A lone arginine stands on a helix at this site on the HicB family antitoxin, part of a type II toxin-antitoxin system. Around it lie acidic side chains, tyrosines and exposed strand backbone. The binder is a 125-residue nanobody, with both chains numbered sequentially rather than by an antibody scheme. All structures and binding outcomes here are computed, not measured.

Target: MKKYKIYFRINEYLMINNYEEIKGDLDSRVIAGKDEDDAISKLRKSLERYMKGTETRTYDLEIGSVEER

Starting nanobody: QVQLQESGGGLVQAGGSLRLSCAASGHTARIYAMGWFRQAPGKEREFVGAIGWDSGLTSYADSVKDRFTISRDNAKNTVYLEMNNLKPEDTAVYYCAAARRFISSFSSPGEYDYWGQGTQVTVSS

This is the structural model for those sequences.
Amino acid sequence: MKKYKIYFRINEYLMINNYEEIKGDLDSRVIAGKDEDDAISKLRKSLERYMKGTETRTYDLEIGSVEER
Amino acid sequence: QVQLQESGGGLVQAGGSLRLSCAASGHTARIYAMGWFRQAPGKEREFVGAIGWDSGLTSYADSVKDRFTISRDNAKNTVYLEMNNLKPEDTAVYYCAAARRFISSFSSPGEYDYWGQGTQVTVSS
Repeated sequence: MKKYKIYFRINEYLMINNYEEIKGDLDSRVIAGKDEDDAISKLRKSLERYMKGTETRTYDLEIGSVEER
Repeated sequence: QVQLQESGGGLVQAGGSLRLSCAASGHTARIYAMGWFRQAPGKEREFVGAIGWDSGLTSYADSVKDRFTISRDNAKNTVYLEMNNLKPEDTAVYYCAAARRFISSFSSPGEYDYWGQGTQVTVSS
């Protein structure tokens, strides 16, 4: 297992009439994984509860740079 | 390094239905969105529809709205295009595309990083 610092954004779509894209703030977390993809998958799962949409708001996870630590 | 493989194309009578699949493999953890495009002989590549990977938010070209449906199965890294009430003008090679970062326009092919080889759909009158 290696540690990866993963930079990411949670982007929001507001669905009022037409959708509006709101880019999330850059955030980061250190996640252990077998490789980069495993660590990203674990990150995605850990964020699921914060990305639960409503009728007017929905979210997509954008993965940025990944640094092995 | 994402590989995309379309399947489900073929010959169908006008008014019929087909379901296309696009399976993603390789480094799929970064997928942000997936789209469907099509290209008929002598024409430019045309947007069909797209879906946000986590959100499930869909967008469709006006020409296919109410006839085509995009869905996803994230556990299988697969996106589907259900095509109903097919018309001869729907005849084209259908391409799956994937983006790994934020895209400001789902309909712009230049925003997609990975492309499949395409699957032929032929609608006879």

The nanobody's CDR1 lies across the helix and a neighbouring strand, CDR2 runs along target residues 58 to 61, and CDR3 reaches toward the target's Glu21 and Glu62. Each step mutates the baseline, the best design so far.

## Step 1: Y32E and S104T

These mutations are predicted to diminish binding sharply, and no reliable pose emerges. In CDR1, Tyr32 hydrogen-bonds to the target's Asn11 and Tyr13 and rests on Asp60, Leu61 and Glu62. Glutamate would put negative charge beside two carboxylates, a likelier problem than changing CDR3's Ser104, which only grazes target Glu21. Neither is kept.

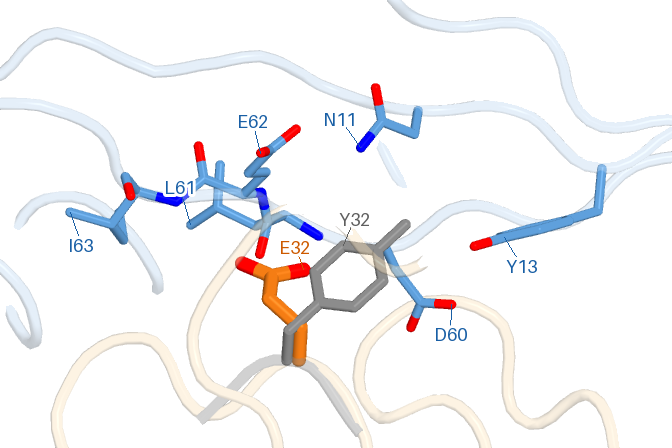
Y32E overlaid on the baseline pose near Asn11, Tyr13, Asp60 and Glu62, with the old side chain gray, the new one orange and target residues blue. Here and below, any dashes link polar atoms that lie close in one sampled model; only those that persist from model to model count as bonds in the text.

## Step 2: H27K and W53R

The pair is predicted to boost binding and becomes the baseline. Lys27 in CDR1 gives up histidine's hydrogen bond to target Asp37, though the backbone of nanobody Ala29 gains one. In CDR2, Trp53 bonded to target Asp60 through its backbone, whereas Arg53 lies against target Arg44 despite their like charges. These contacts do not readily explain the gain.

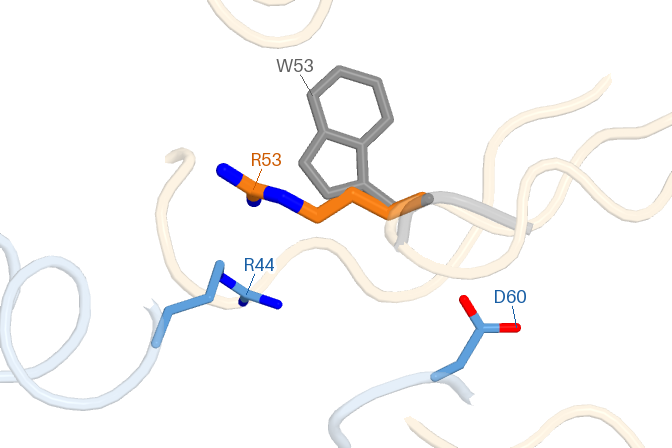
W53R beside the target's Arg44 and Asp60.

## Step 3: R30N and D54E

Predicted binding falls steeply, with no trustworthy pose, so the baseline stands. CDR1's Arg30 forms a salt bridge with target Glu36, lies on Ile40 and Ile63, and hydrogen-bonds to the Gly64 backbone. Asparagine lacks both its charge and its reach. Glutamate at CDR2 position 54 may be too long to preserve aspartate's bonds to target Arg44 and the Leu61 backbone.

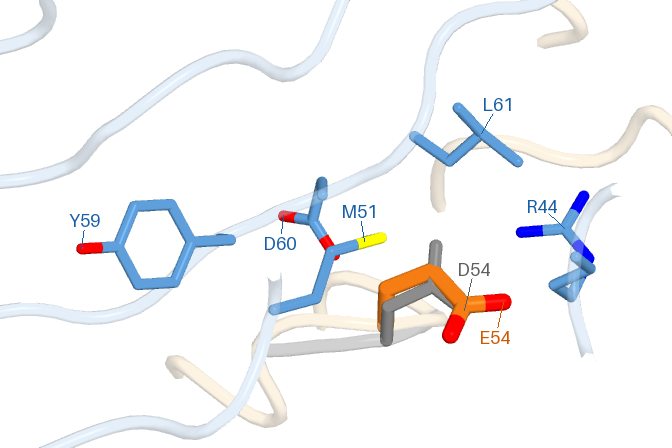
D54E overlaid on the baseline pose near target Arg44, Asp60 and Leu61.

## Step 4: I31H, L57I and R101Y

Together these are predicted to diminish binding greatly and are dropped. His31 gains hydrogen bonds to target Ser41 and Arg44, Ile57 keeps leucine's contacts with Tyr13, Tyr19 and Thr58, and Tyr101 brushes the strand around Ile63. However, the pose shifts, and nanobody Ala29 loses its hold on target Asp37 and Ile40. The new bonds may not repay that displacement.

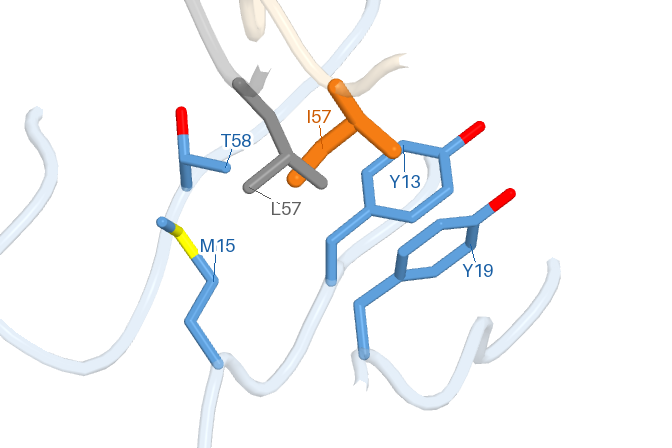
L57I among the target's Tyr13, Met15, Tyr19 and Thr58.

## Step 5: T28Q and F102I

A large loss of binding is predicted, without a dependable pose, and both are discarded. CDR1's Thr28 only skims target Asp37, while CDR3's Phe102 rests on Glu62. A branched isoleucine may cover that strand surface less well than a flat ring, though the two effects cannot be separated.

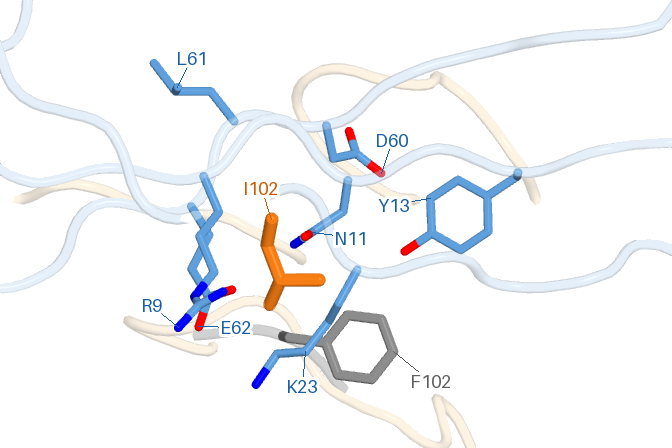
F102I overlaid on the baseline pose near target Asn11, Lys23 and Glu62.

## Step 6: K27F, R30S and I103V

This combination is predicted to diminish binding markedly, leaving the baseline unchanged. Ser30 still touches target Ile63 but loses arginine's links to Glu36, Ile40 and Gly64, the most plausible cause. Phe27 stays marginal at target Asp37, and Val103 makes only glancing contact with Glu21.

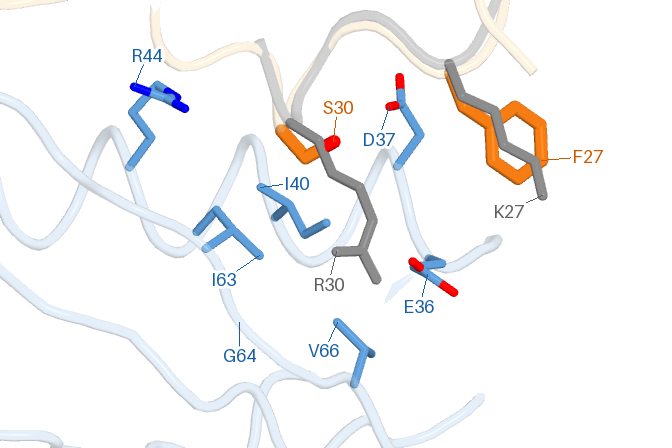
R30S and K27F with the target's Glu36, Asp37, Ile40, Ile63 and Gly64.

## Step 7: Y32N and D54W

Binding is predicted to drop considerably, and neither mutation stays. Asn32 trades a hydrogen bond to target Tyr13 for one to the Leu61 backbone. Trp54 leans on target Arg44 without aspartate's salt bridge, and neighbouring Ser55 loses its backbone bonds to target Thr58 and Tyr59. The bulky indole may push CDR2 off the strand.

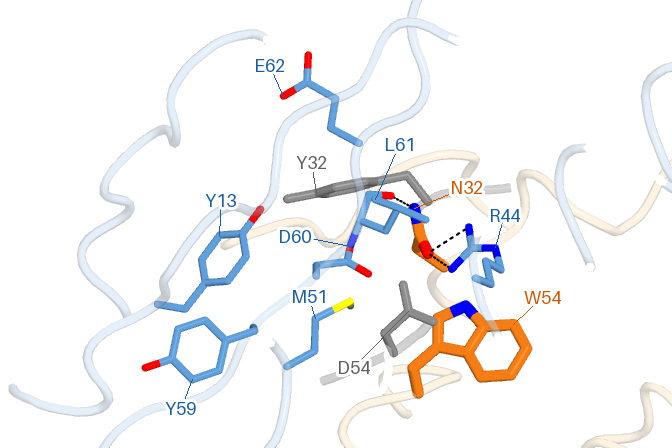
D54W and Y32N near the target's Tyr13, Arg44, Asp60 and Leu61.

## Step 8: T28N and A29P

These CDR1 mutations are predicted to diminish binding severely and are set aside, with no convincing pose. Thr28 is peripheral, but Ala29 sits against target Asp37 and Ile40, and its backbone hydrogen-bonds to Asp37 and Arg44. Proline has no amide hydrogen and restricts the backbone, so it probably disrupts this fit.

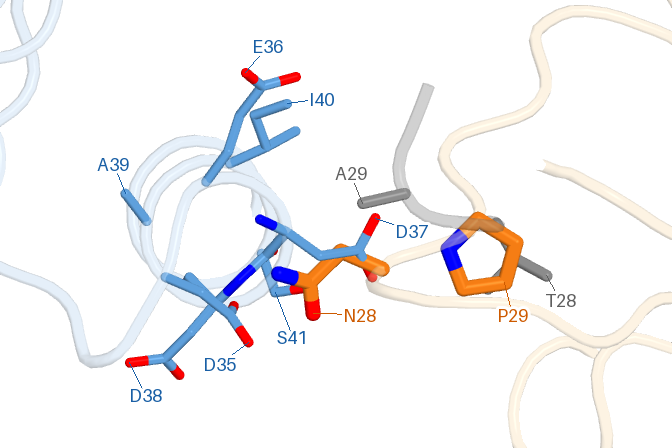
A29P and T28N overlaid on the baseline pose near target Asp37, Ile40 and Ser41.

## Step 9: D54S, F102Y and I103A

A boost in binding is predicted, and all three enter the baseline. Ser54 gives up the salt bridge to target Arg44 and bonds to Asp60 through its backbone, while the backbone of nanobody Ile31 now engages Arg44. Tyr102 keeps the ring on target Glu62 and adds a hydrogen bond to Glu21. Position 103 has no lasting contact either way. A small neutral residue at 54 and a hydroxyl at 102 may both suit this acidic surface.

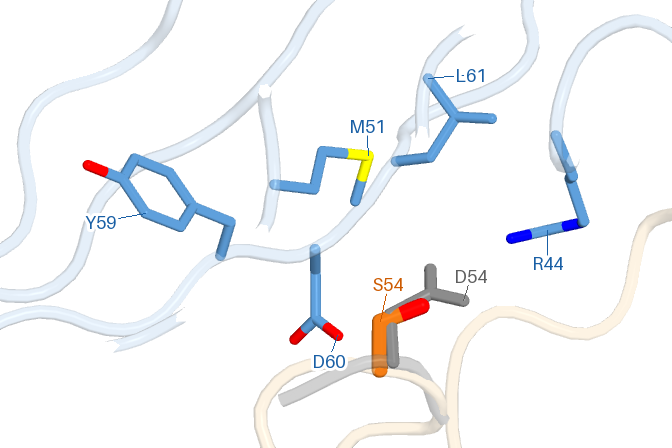
D54S beside the target's Arg44, Met51, Asp60 and Leu61.

## Step 10: G26R, S55G and L57V

The trio is predicted to diminish binding heavily and yields no reliable pose, so it is dropped. Ser55 ties CDR2 to target Thr58, Tyr59 and Asp60, and glycine would remove its hydroxyl and loosen the loop. Valine may fall short of target Tyr13, Met15 and Tyr19, which leucine reaches. Gly26 in CDR1 hardly meets target Asp37.

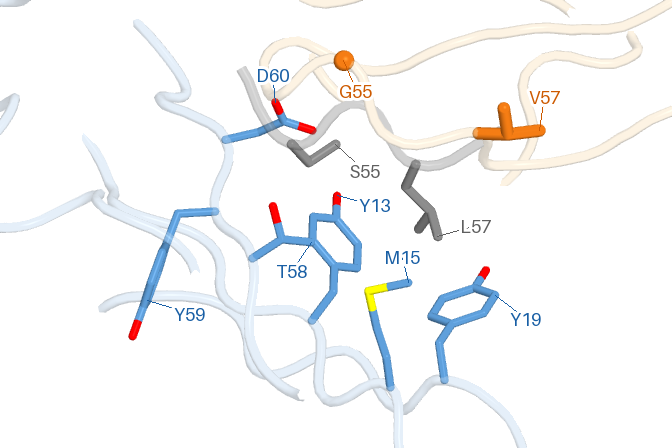
S55G and L57V overlaid on the baseline pose near target Tyr13, Met15, Tyr19 and Asp60.

## Step 11: R100S and R101G

These CDR3 mutations are predicted to boost binding and are carried forward. Neither arginine had a steady target contact, nor does Ser100. Gly101, however, forms a backbone-to-backbone hydrogen bond with target Ile63, while nanobody Ser55 loses contact with Tyr13. Shedding long side chains plausibly lets CDR3 settle against the strand.

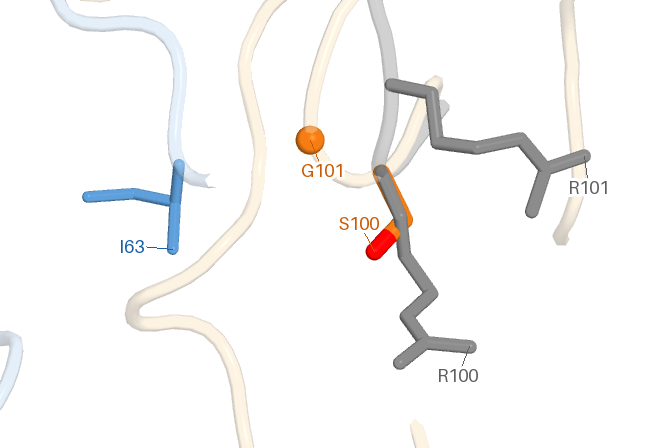
R101G and R100S with the target's Ile63.

## Step 12: A29S, R53G and F106M

Predicted binding declines sharply, no credible pose remains, and the baseline holds. Serine would add polarity where Ala29 meets target Ile40. Glycine would remove Arg53's packing on target Arg44 and make CDR2 more flexible. CDR3's Phe106 only brushes target Tyr19 and Asp60, so it seems a less likely cause.

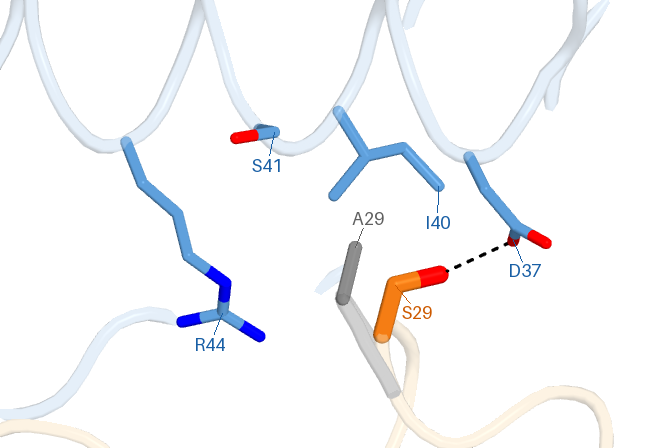
A29S near the target's Asp37, Ile40, Ser41 and Arg44.

## Step 13: R30K, S54K and Y102F

The set is predicted to diminish binding substantially and is rejected, with no dependable pose. Lys30 keeps the charge but may not bridge target Glu36 and Gly64 as arginine's branched tip does. Lys54 would bring a long cation near target Arg44, and Phe102 lacks the hydroxyl for Glu21. Any of these could contribute.

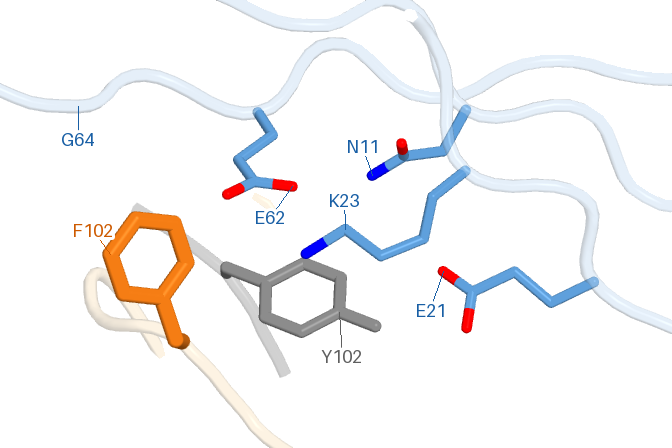
Y102F overlaid on the baseline pose near target Glu21, Lys23 and Glu62.

## Step 14: S54F and L57A

This CDR2 pair brings a steep predicted loss of binding and no trustworthy pose, and is not kept. Phenylalanine may crowd the spot where Ser54's backbone meets target Asp60. Alanine would strip away most of Leu57's nonpolar contact with target Tyr13, Met15 and Tyr19.

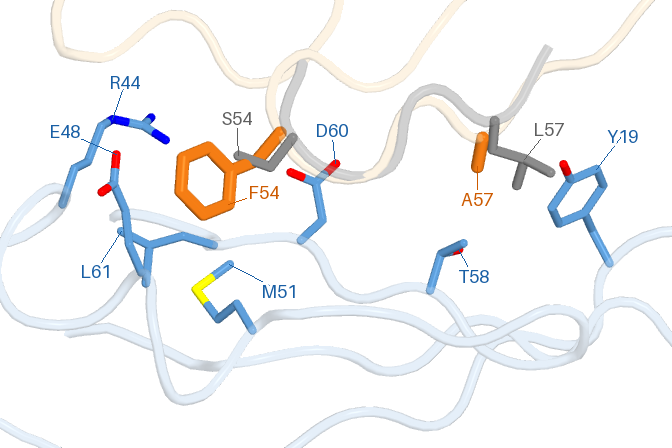
S54F and L57A near the target's Tyr19, Arg44, Met51 and Asp60.

## Step 15: S54N and Y102R

Both are discarded, as together they are predicted to diminish binding strongly. Asn54 adds hydrogen bonds to the backbone of target Met51 and Tyr59, and Arg102 replaces tyrosine's hydrogen bond to Glu21 with a salt bridge. Yet nanobody Gly101 loses its bond to target Ile63, and Ser55 no longer rests on Tyr59. Close seating on the strand may matter more than extra side-chain bonds.

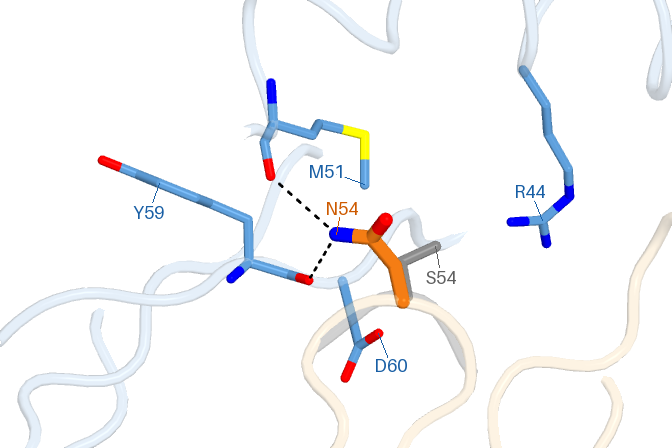
S54N among the target's Arg44, Met51, Tyr59 and Asp60.

## Step 16: G26R and G101R

The two arginines are predicted to diminish binding greatly, give no reliable pose and are dropped. Restoring Arg101 probably sacrifices the backbone bond to target Ile63. Arg26, replacing a glycine at the fringe near target Asp37, also appears in step 10 and may share responsibility.

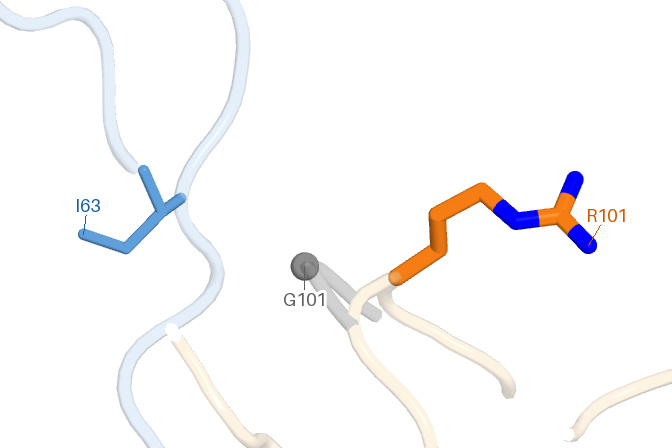
G101R overlaid on the baseline pose beside target Ile63.

## What the target asks of a binder

The best design comes from step 11 and carries H27K, W53R, D54S, R100S, R101G, F102Y and I103A. It is predicted to bind far better than the start, with a confidently modelled interface.

Final nanobody: QVQLQESGGGLVQAGGSLRLSCAASGKTARIYAMGWFRQAPGKEREFVGAIGRSSGLTSYADSVKDRFTISRDNAKNTVYLEMNNLKPEDTAVYYCAAASGYASSFSSPGEYDYWGQGTQVTVSS

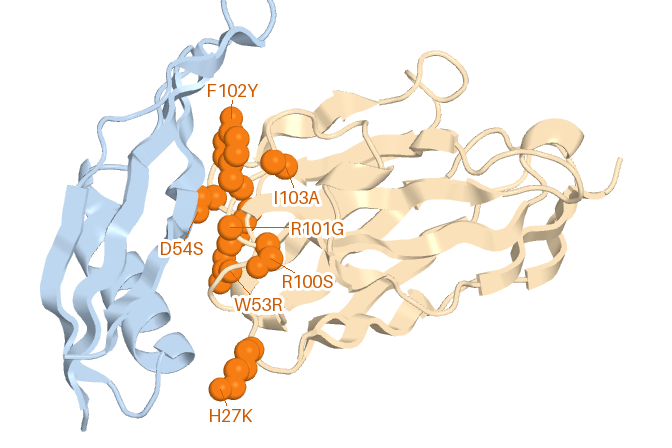
The final complex, with the target pale blue, the nanobody pale orange and side chains that differ from the start as orange spheres.

Because mutations always come in groups, single-position preferences remain inferences. In CDR1, the predictions favor a small Ala29 against the target helix, Arg30 reaching target Glu36 and Gly64, and Tyr32 bonding to target Asn11 and Tyr13. Target Arg44 appears well served by backbone hydrogen bonds and packing from Arg53, without a salt bridge.

In CDR2, they favor small serines at 54 and 55 along the target strand near Asp60, with Leu57 on the patch of Tyr13, Met15 and Tyr19. In CDR3, they favor Gly101 pairing with the backbone of target Ile63 and a tyrosine at 102 spanning Glu21 and Glu62.

The predictions argue against bulk at nanobody positions 54 and 101, proline at 29, acid at 32, and shortening 30 or 57. They also disfavor new side-chain bonds that come at the expense of backbone contacts with the target.